Nanobody substitutions against a Paraprevotella acyltransferase

The nanobody covers a patch of short strands and neighbouring loops on an acyltransferase from Paraprevotella, where hydrophobic side chains sit among polar ones and exposed backbone. All structures and outcomes here are computed, and none has been measured.

Target sequence: MLSIGNDCTFSSTIIDVRKSVAIGNGCTFEDGVVIIDSDAHSLDFRDRRISEKDEANKINAAILIGDNVHVCIGSLILKGVTIGNNVRIGPYAVVTKSIPDNCVVEGNPARRTGYV

Starting nanobody: QVQLQESGGGLVQAGGSLRLSCAASGGTISSLNMGWFRQAPGKEREFVAASRKLHDYTYYADSVRGRFTISRDNAKNTVYLEMNSLKPEDTAVYYCAAYRDIPGEPSDEEDADFWGQGTQVTVSS

Co-folded model of the target and the binder:
């Protein structure tokens, strides 16, 4: 199941839903962003940034994204991740763990580098 | 400071049903991520179910999926665990937990900021 709130912008974004992806309001997804709620092994040939360790031990595949989230170019959001409200995800980030409200995250794996 | 009070535990026959309640005070559950954990005698505490405030999304341990339902009543500031088709292995003390922030995994009990005192559930064969 896929649900998307109001006022979202998608630019060449791939959302590969096997279980559930829910996106709130006012989110922006730049070119090349991939959101996948299944085993990322299906992406091994397309994105070598994904680590098997980062996918391990997830209790649920669902991806939940809050309001006013900005996902920059080329970033990857993996199964089981919850992203809070008012989050900015930097370019080419690999998000393997949930992100609290009001955070800026960057890198692979994505780490908090600031607050919004 | 948020305080959590569980109730609704008791003795029930296998195949029976119970509904546990977790009443919150000193805070509003609509702003919290909530969870249920349980601990059987001689075992480590284990994850049962979680309710995220975001999208009202729910998570379940494999052992209870399809039998247990977590829900919220924001007006009563209460979280419920509806337990159906109970088995003797569900016998445990059940704990309500609350999180100010989003835990890394729904099952991460070390991230919980507030805990209830627990309520005993005993399922007889």
């Amino acid at each position: 199941m896929l649900s998307i709130g109001n006022d979202c912008t998608f630019s060449s974004t791939i959302i590969d839903v096997r279980k559930s992806v829910a996106i709130g309001n006012g989110c922006t997804f730049e070119d090349g962003v991939v959101i996948i709620d299944s085993d990322a092994h299906s992406l091994d040939f397309r994105d070598r940034r994904i680590s098997e360790k980062d996918e391990a031990n997830k209790i649920n595949a669902a991806i939940l994204i809050g309001d006013n989230v900005h996902v920059c170019i080329g970033s990857l959001i993996l199964k089981g991740v919850t992203i809070g409200n008012n989050v900015r995800i930097g370019p080419y980030a690999v998000v393997t763990k949930s992100i609290p409200d009001n955070c800026v995250v960057e890198g692979n794996p994505a780490r908090r580098t600031g607050y919004v | 400071q948020v305080q959590l009070q569980e109730s609704g535990g008791g003795l029930v026959q296998a195949g029976g049903s119970l509904r546990l309640s977790c009443a919150a005070s000193g805070g509003t559950i609509s702003s919290l991520n909530m969870g249920w954990f349980r601990q059987a005698p001689g075992k480590e505490r284990e994850f049962v179910a979680a309710s995220r405030k975001l999208h009202d999304y729910t998570y379940y341990a494999d052992s209870v999926r399809g039998r247990f339902t977590i829900s919220r009543d924001n007006a009563k500031n209460t979280v419920y665990l509806e337990m159906n088709s109970l088995k003797p292995e569900d016998t445990a003390v059940y704990y309500c937990a609350a999180y100010r922030d989003i835990p890394g995994e729904p099952s991460d009990e070390e991230d919980a900021d507030f805990w209830g005192q627990g309520t005993q559930v005993t399922v007889s064969s």

Numbering is sequential along each chain, not by an antibody scheme. Substitutions are always in the binder, and each mutant is compared with the parent, the best design so far.

E105->N changes a CDR3 glutamate that grazes target K58 and I59. It is predicted to reduce affinity. The mutant has no reliable modelled placement, and the loss of a negative charge near K58 is one possible cause.

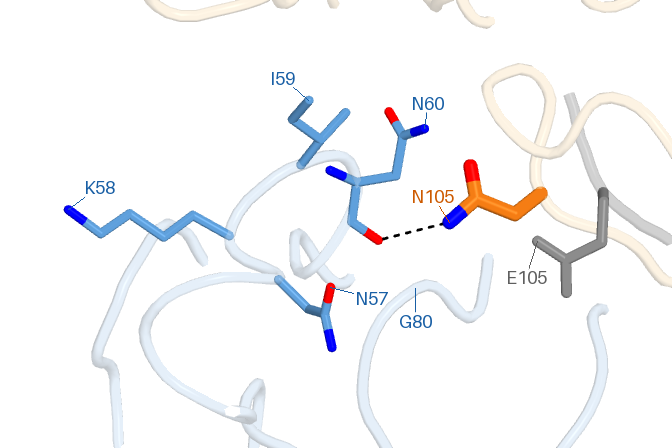
E105->N near target K58 and I59, with the old side chain gray, the new one orange and target residues blue. Here and below, any dashes link polar atoms that lie close in one sampled model; a bond that most other predictions lack is treated as absent in the text.

S107->T adds a methyl group to a CDR3 serine in light contact with target I59. One would expect this mutant to bind more weakly than the parent. Its position on the target is uncertain, and so faint a contact does not explain why.

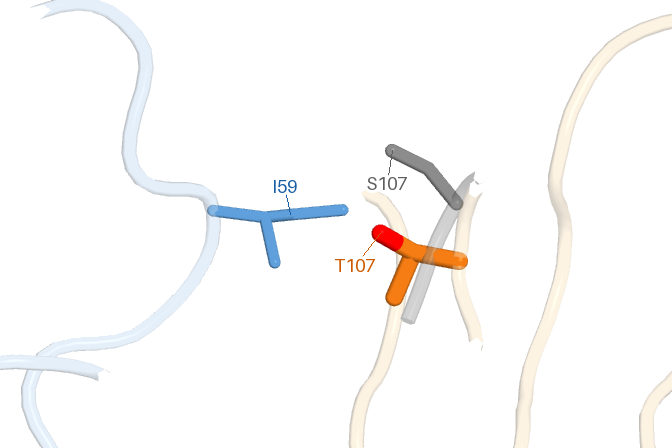
S107->T laid onto the parent's pose, beside target I59.

K53->R replaces a CDR2 lysine that just reaches target D101. The target is predicted to find it about as tight a partner as the parent, which is kept. The arginine forms a salt bridge with that aspartate, but binder R52 loses target T82 and binder L54 loses target L64 and I65. The gain and losses may cancel.

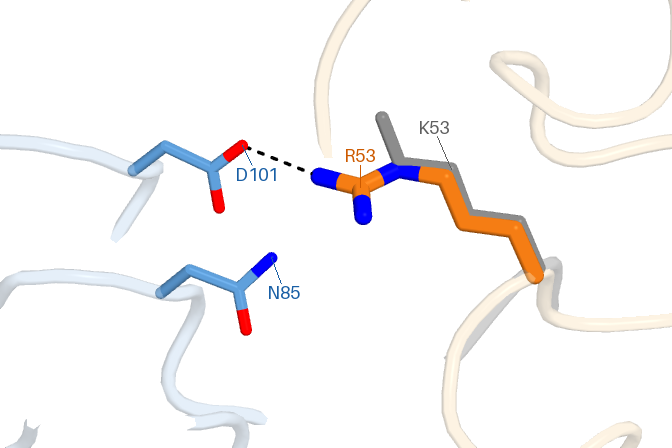
K53->R with target N85 and D101.

Y59->F, D101->F and P106->I come together. Binder Y59 in CDR2 rests against target N60, while in CDR3, D101 has no lasting contact and P106 lies against target I59. The set lowers predicted affinity. No dependable pose emerges, and the blame cannot be divided among the three.

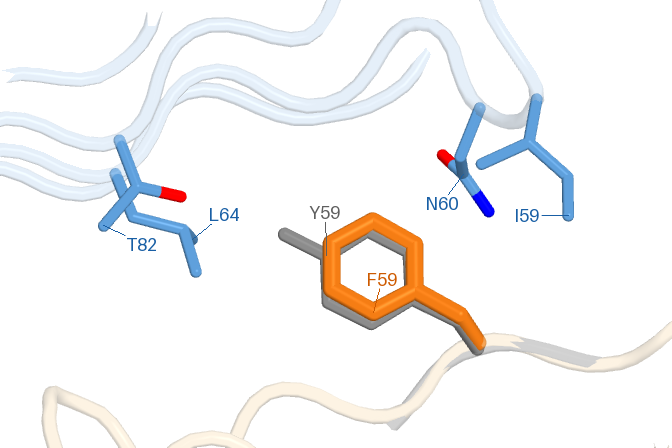
Y59->F laid onto the parent's pose, with target I59, N60, L64 and T82.

P103->E alters a CDR3 proline that brushes target S98. It is a predicted loss for binding. The mutant cannot be placed with confidence, perhaps because the proline's rigid ring helps shape the loop.

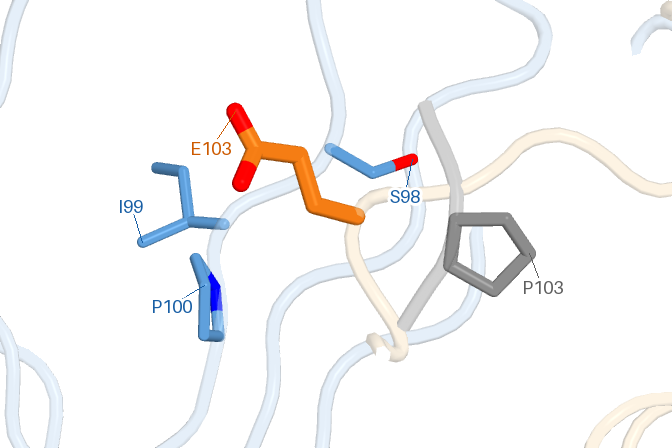
P103->E beside target S98, I99 and P100.

D101->F is now made alone, at the CDR3 aspartate with no steady partner on the target. It is predicted to reduce affinity. The pose becomes uncertain, which the contacts do not explain. The aspartate may support the loop's own structure.

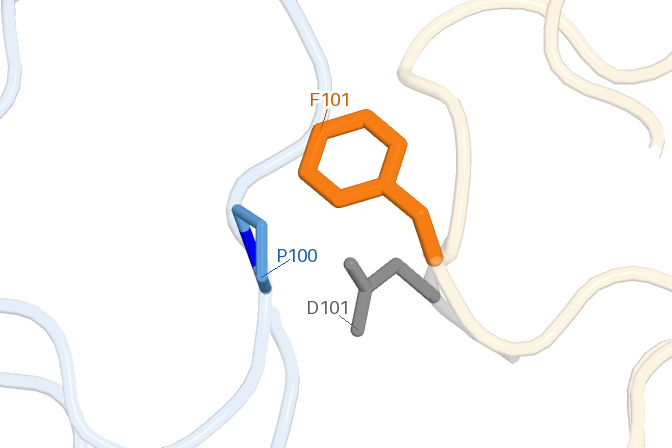
D101->F laid onto the parent's pose, near target P100.

L54->F, G104->F and E105->Q span both loops. Binder L54 in CDR2 nestles against target L64, I65 and G66. In CDR3, G104 skims target S98, and E105 skims target K58 and I59. One would expect weaker binding from this mutant. It has no trustworthy pose. Added bulk or lost charge could be responsible, but neither is isolated.

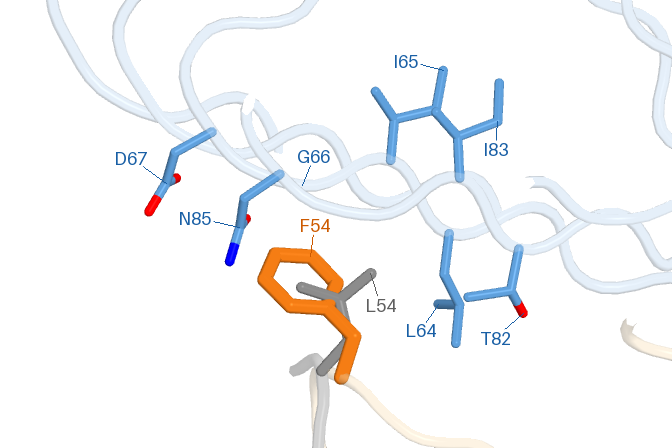
L54->F with target L64, I65, G66 and T82.

R52->N, G104->Q and S107->L also span both loops. Binder R52 in CDR2 lies against target L64 and T82, while G104 and S107 only graze target S98 and I59, respectively. The target is predicted to find this a far tighter partner, and it becomes the parent with all three substitutions.

The pose shifts. Binder N52 keeps the L64 contact and hydrogen-bonds to target T82. Binder Q104 lies along target K97 and hydrogen-bonds to the backbone of T96 and S98 and to the S98 side chain, while L107 has no steady contact. The backbone of binder P103 now bonds to target S98, and binder E105 gains a salt bridge with target K19 and contact with A61. This polar network probably underlies the gain, though no single substitution can take the credit.

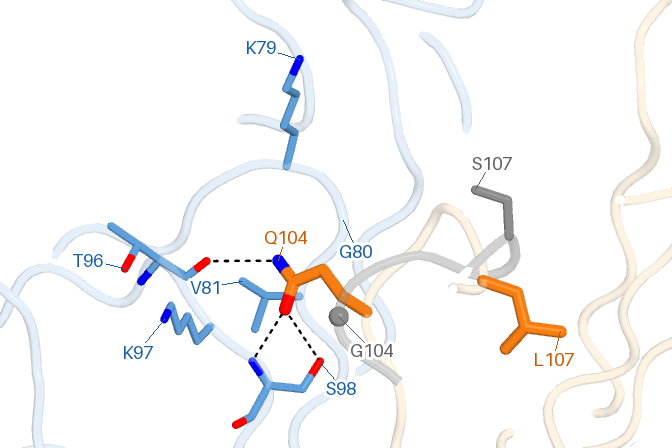
G104->Q and S107->L, with the old binder laid onto the new pose, near target T96, K97 and S98.

Y57->F removes the hydroxyl from a CDR2 tyrosine that covers target S20, A62 and L64. This sharply lowers predicted affinity. The ring touches the same residues, but binder Q104 loses its bond to the backbone of target S98. The hydroxyl may help settle the whole pose, although the local contacts do not show how.

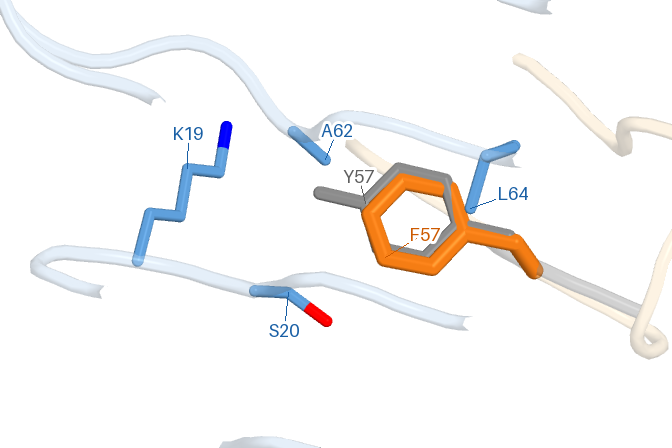
Y57->F with target S20, A62 and L64.

H55->S, Y57->T and Q104->D shorten three interface side chains. Binder H55 in CDR2 hydrogen-bonds to the backbone of target A22 and I65 and touches A22, I23 and L64. Binder Y57 covers target S20, A62 and L64, and Q104 bonds to target T96 and S98. The combination is a large predicted loss for binding. No reliable pose remains, plausibly because several anchors change at once.

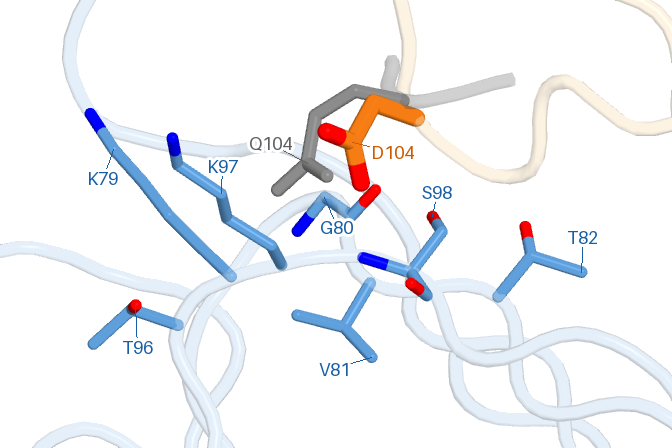
Q104->D laid onto the parent's pose, with target T96, K97 and S98.

L54->W enlarges the CDR2 leucine seated among target L64, I65, G66 and T82. It is predicted to reduce affinity greatly. The mutant finds no convincing placement, suggesting that this spot is too confined for an indole ring.

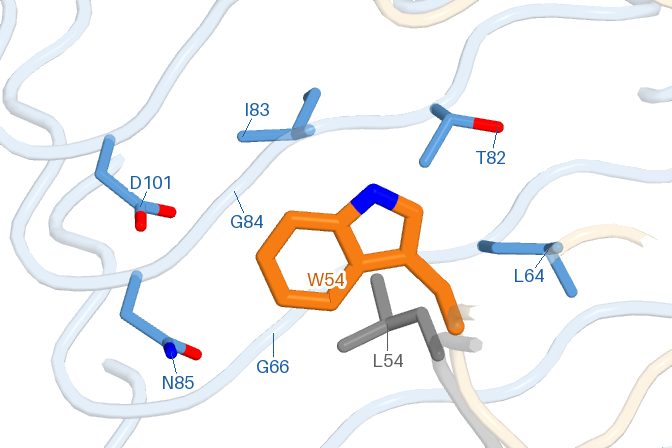
L54->W with target L64, G66 and T82.

Y57->N puts a small amide in place of the ring over target S20, A62 and L64. One would expect far weaker binding. The pose is unresolved. Asparagine is polar but probably lacks the reach and flat surface of tyrosine.

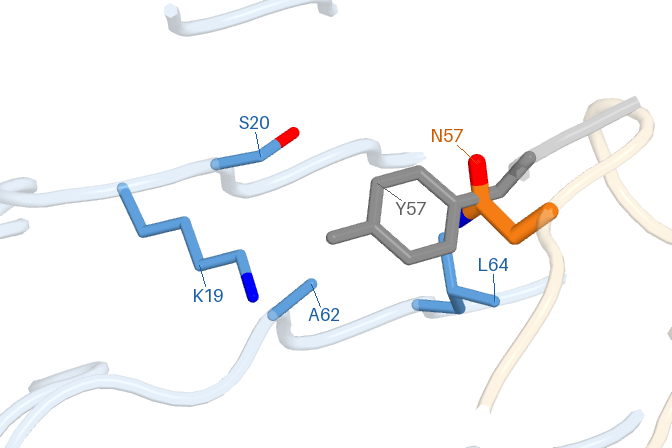
Y57->N with target S20, A62 and L64.

Q104->N shortens by one carbon the CDR3 amide that touches target K97 and bonds to T96 and S98. The target is predicted to find this a tighter partner, and the substitution is carried into the new parent. Asparagine keeps those interactions and adds contact with target G80. The shorter, less flexible side chain probably fits more snugly between the target's loops.

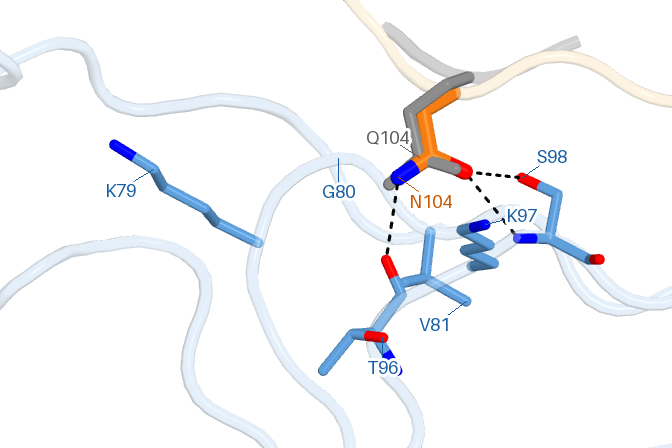
Q104->N with target G80, T96, K97 and S98.

H55->L replaces the histidine that bonds to the backbone of target A22 and I65 and rests on A22 and L64. It lowers predicted affinity. Leucine makes only glancing contact with A22 and L64, and its side chain cannot hydrogen-bond, which likely leaves the exposed backbone without a partner.

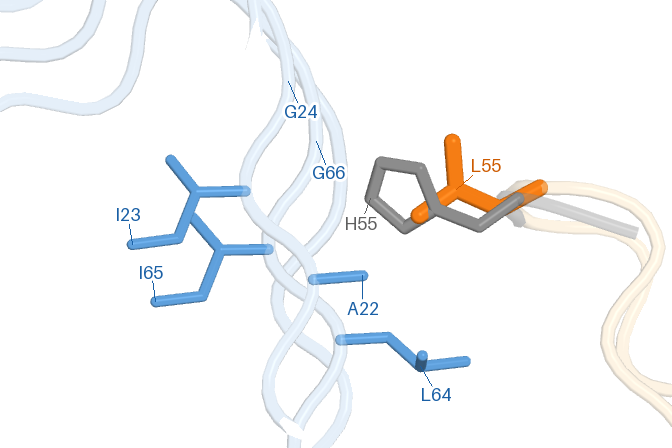
H55->L with target A22, L64 and I65.

H55->Q, Y57->P and P103->I are combined. Binder H55 bonds to the backbone of target A22 and I65, Y57 in this parent covers target A62 and L64, and the P103 backbone bonds to target S98. Together they are a large predicted loss for binding. The complex cannot be modelled reliably. Adding one proline and removing another could reshape both loops, but the individual effects are unknown.

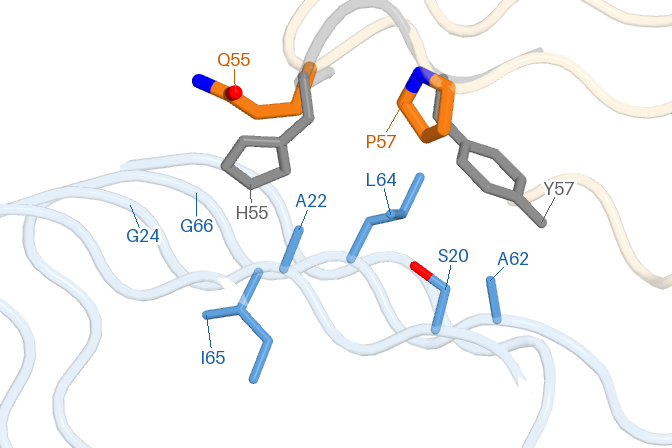
H55->Q and Y57->P laid onto the parent's pose, with target A22, A62, L64 and I65.

Y57->L swaps the ring over target A62 and L64 for a branched aliphatic side chain. It is predicted to reduce affinity sharply. The new leucine keeps only L64, and the pose moves. Binder L54 and H55 now touch target G84, and H55 bonds to the I83 backbone. However, binder N52 and L54 both lose target L64, and N52 loses its bond to T82. The tyrosine seems to hold CDR2 in register.

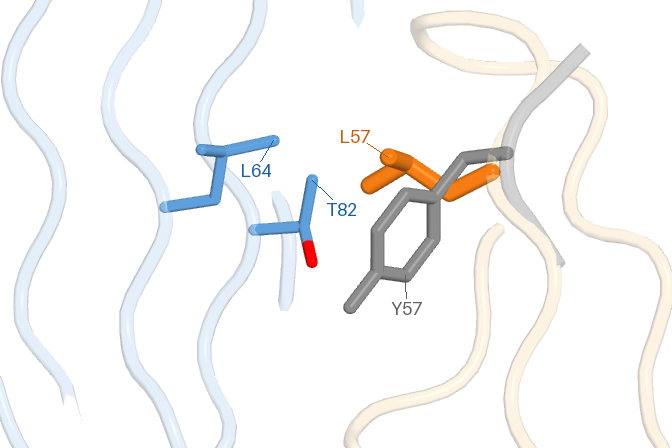
Y57->L, with the old binder laid onto the new pose, near target L64 and T82.

Y57->F, P103->E and N104->L come as a set. Binder Y57 covers target A62 and L64, P103 bonds through its backbone to target S98, and N104 bonds to target T96 and S98. One would expect much weaker binding. No credible pose is found. The first two substitutions each fared poorly alone in earlier parents, and leucine cannot make the amide's hydrogen bonds, so all three may contribute.

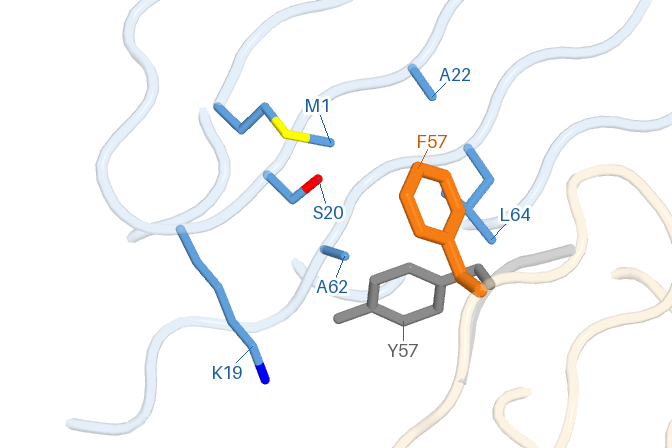
Y57->F laid onto the parent's pose, with target S20, A62 and L64.

N104->R puts a long, charged side chain in place of the amide that touches target G80 and K97 and bonds to T96 and S98. The target is predicted to find it a far looser partner. Arginine gives up those contacts and bonds to the backbone of target K79 instead. Binder D62 gains a hydrogen bond to target N57 but also approaches the like charge of target D54. Arginine is probably too long for the asparagine's niche.

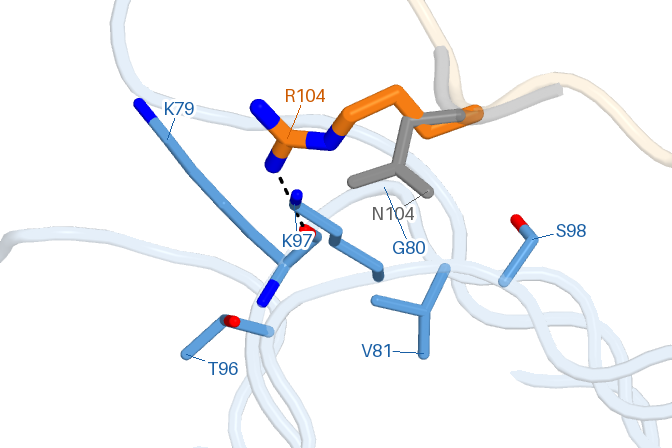
N104->R with target K79, G80, T96, K97 and S98.

The best design overall carries R52->N, G104->N and S107->L. It has a confidently modelled interface and is predicted to bind far more tightly than the starting nanobody.

Final nanobody: QVQLQESGGGLVQAGGSLRLSCAASGGTISSLNMGWFRQAPGKEREFVAASNKLHDYTYYADSVRGRFTISRDNAKNTVYLEMNSLKPEDTAVYYCAAYRDIPNEPLDEEDADFWGQGTQVTVSS

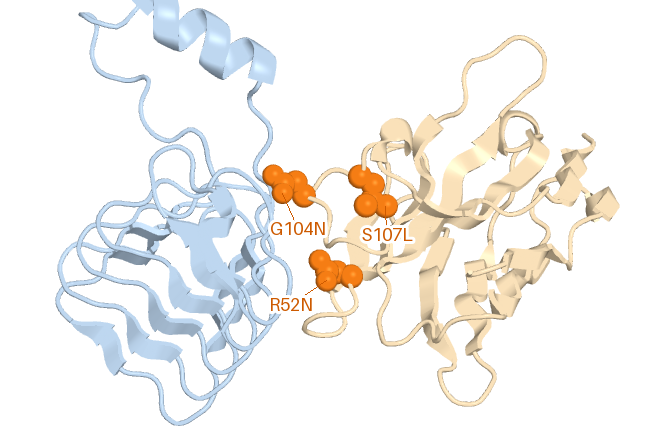
The final complex, with the target pale blue, the binder pale orange and side chains that differ from the start as orange spheres.

The predictions favor a binder whose CDR2 gathers around target L64. That means a leucine-sized side chain at binder position 54, a histidine at 55 to bond with the backbone of target A22 and I65, and a tyrosine at 57, hydroxyl included. Binder N52 adds a hydrogen bond to target T82, though its contribution is never tested alone.

In CDR3, the predictions favor a short, neutral amide at 104 to bond with target T96 and S98. Around it, binder I102 rests on target T82 and S98, P103 offers its backbone to S98, and E105 pairs with target K19 while bonding to the backbone of A62 and G80. The changes to avoid are bulky aromatics at binder positions 54 and 101, leucine at 55, replacement of Y57 or P103, loss of the charge at 105, and a long cation at 104.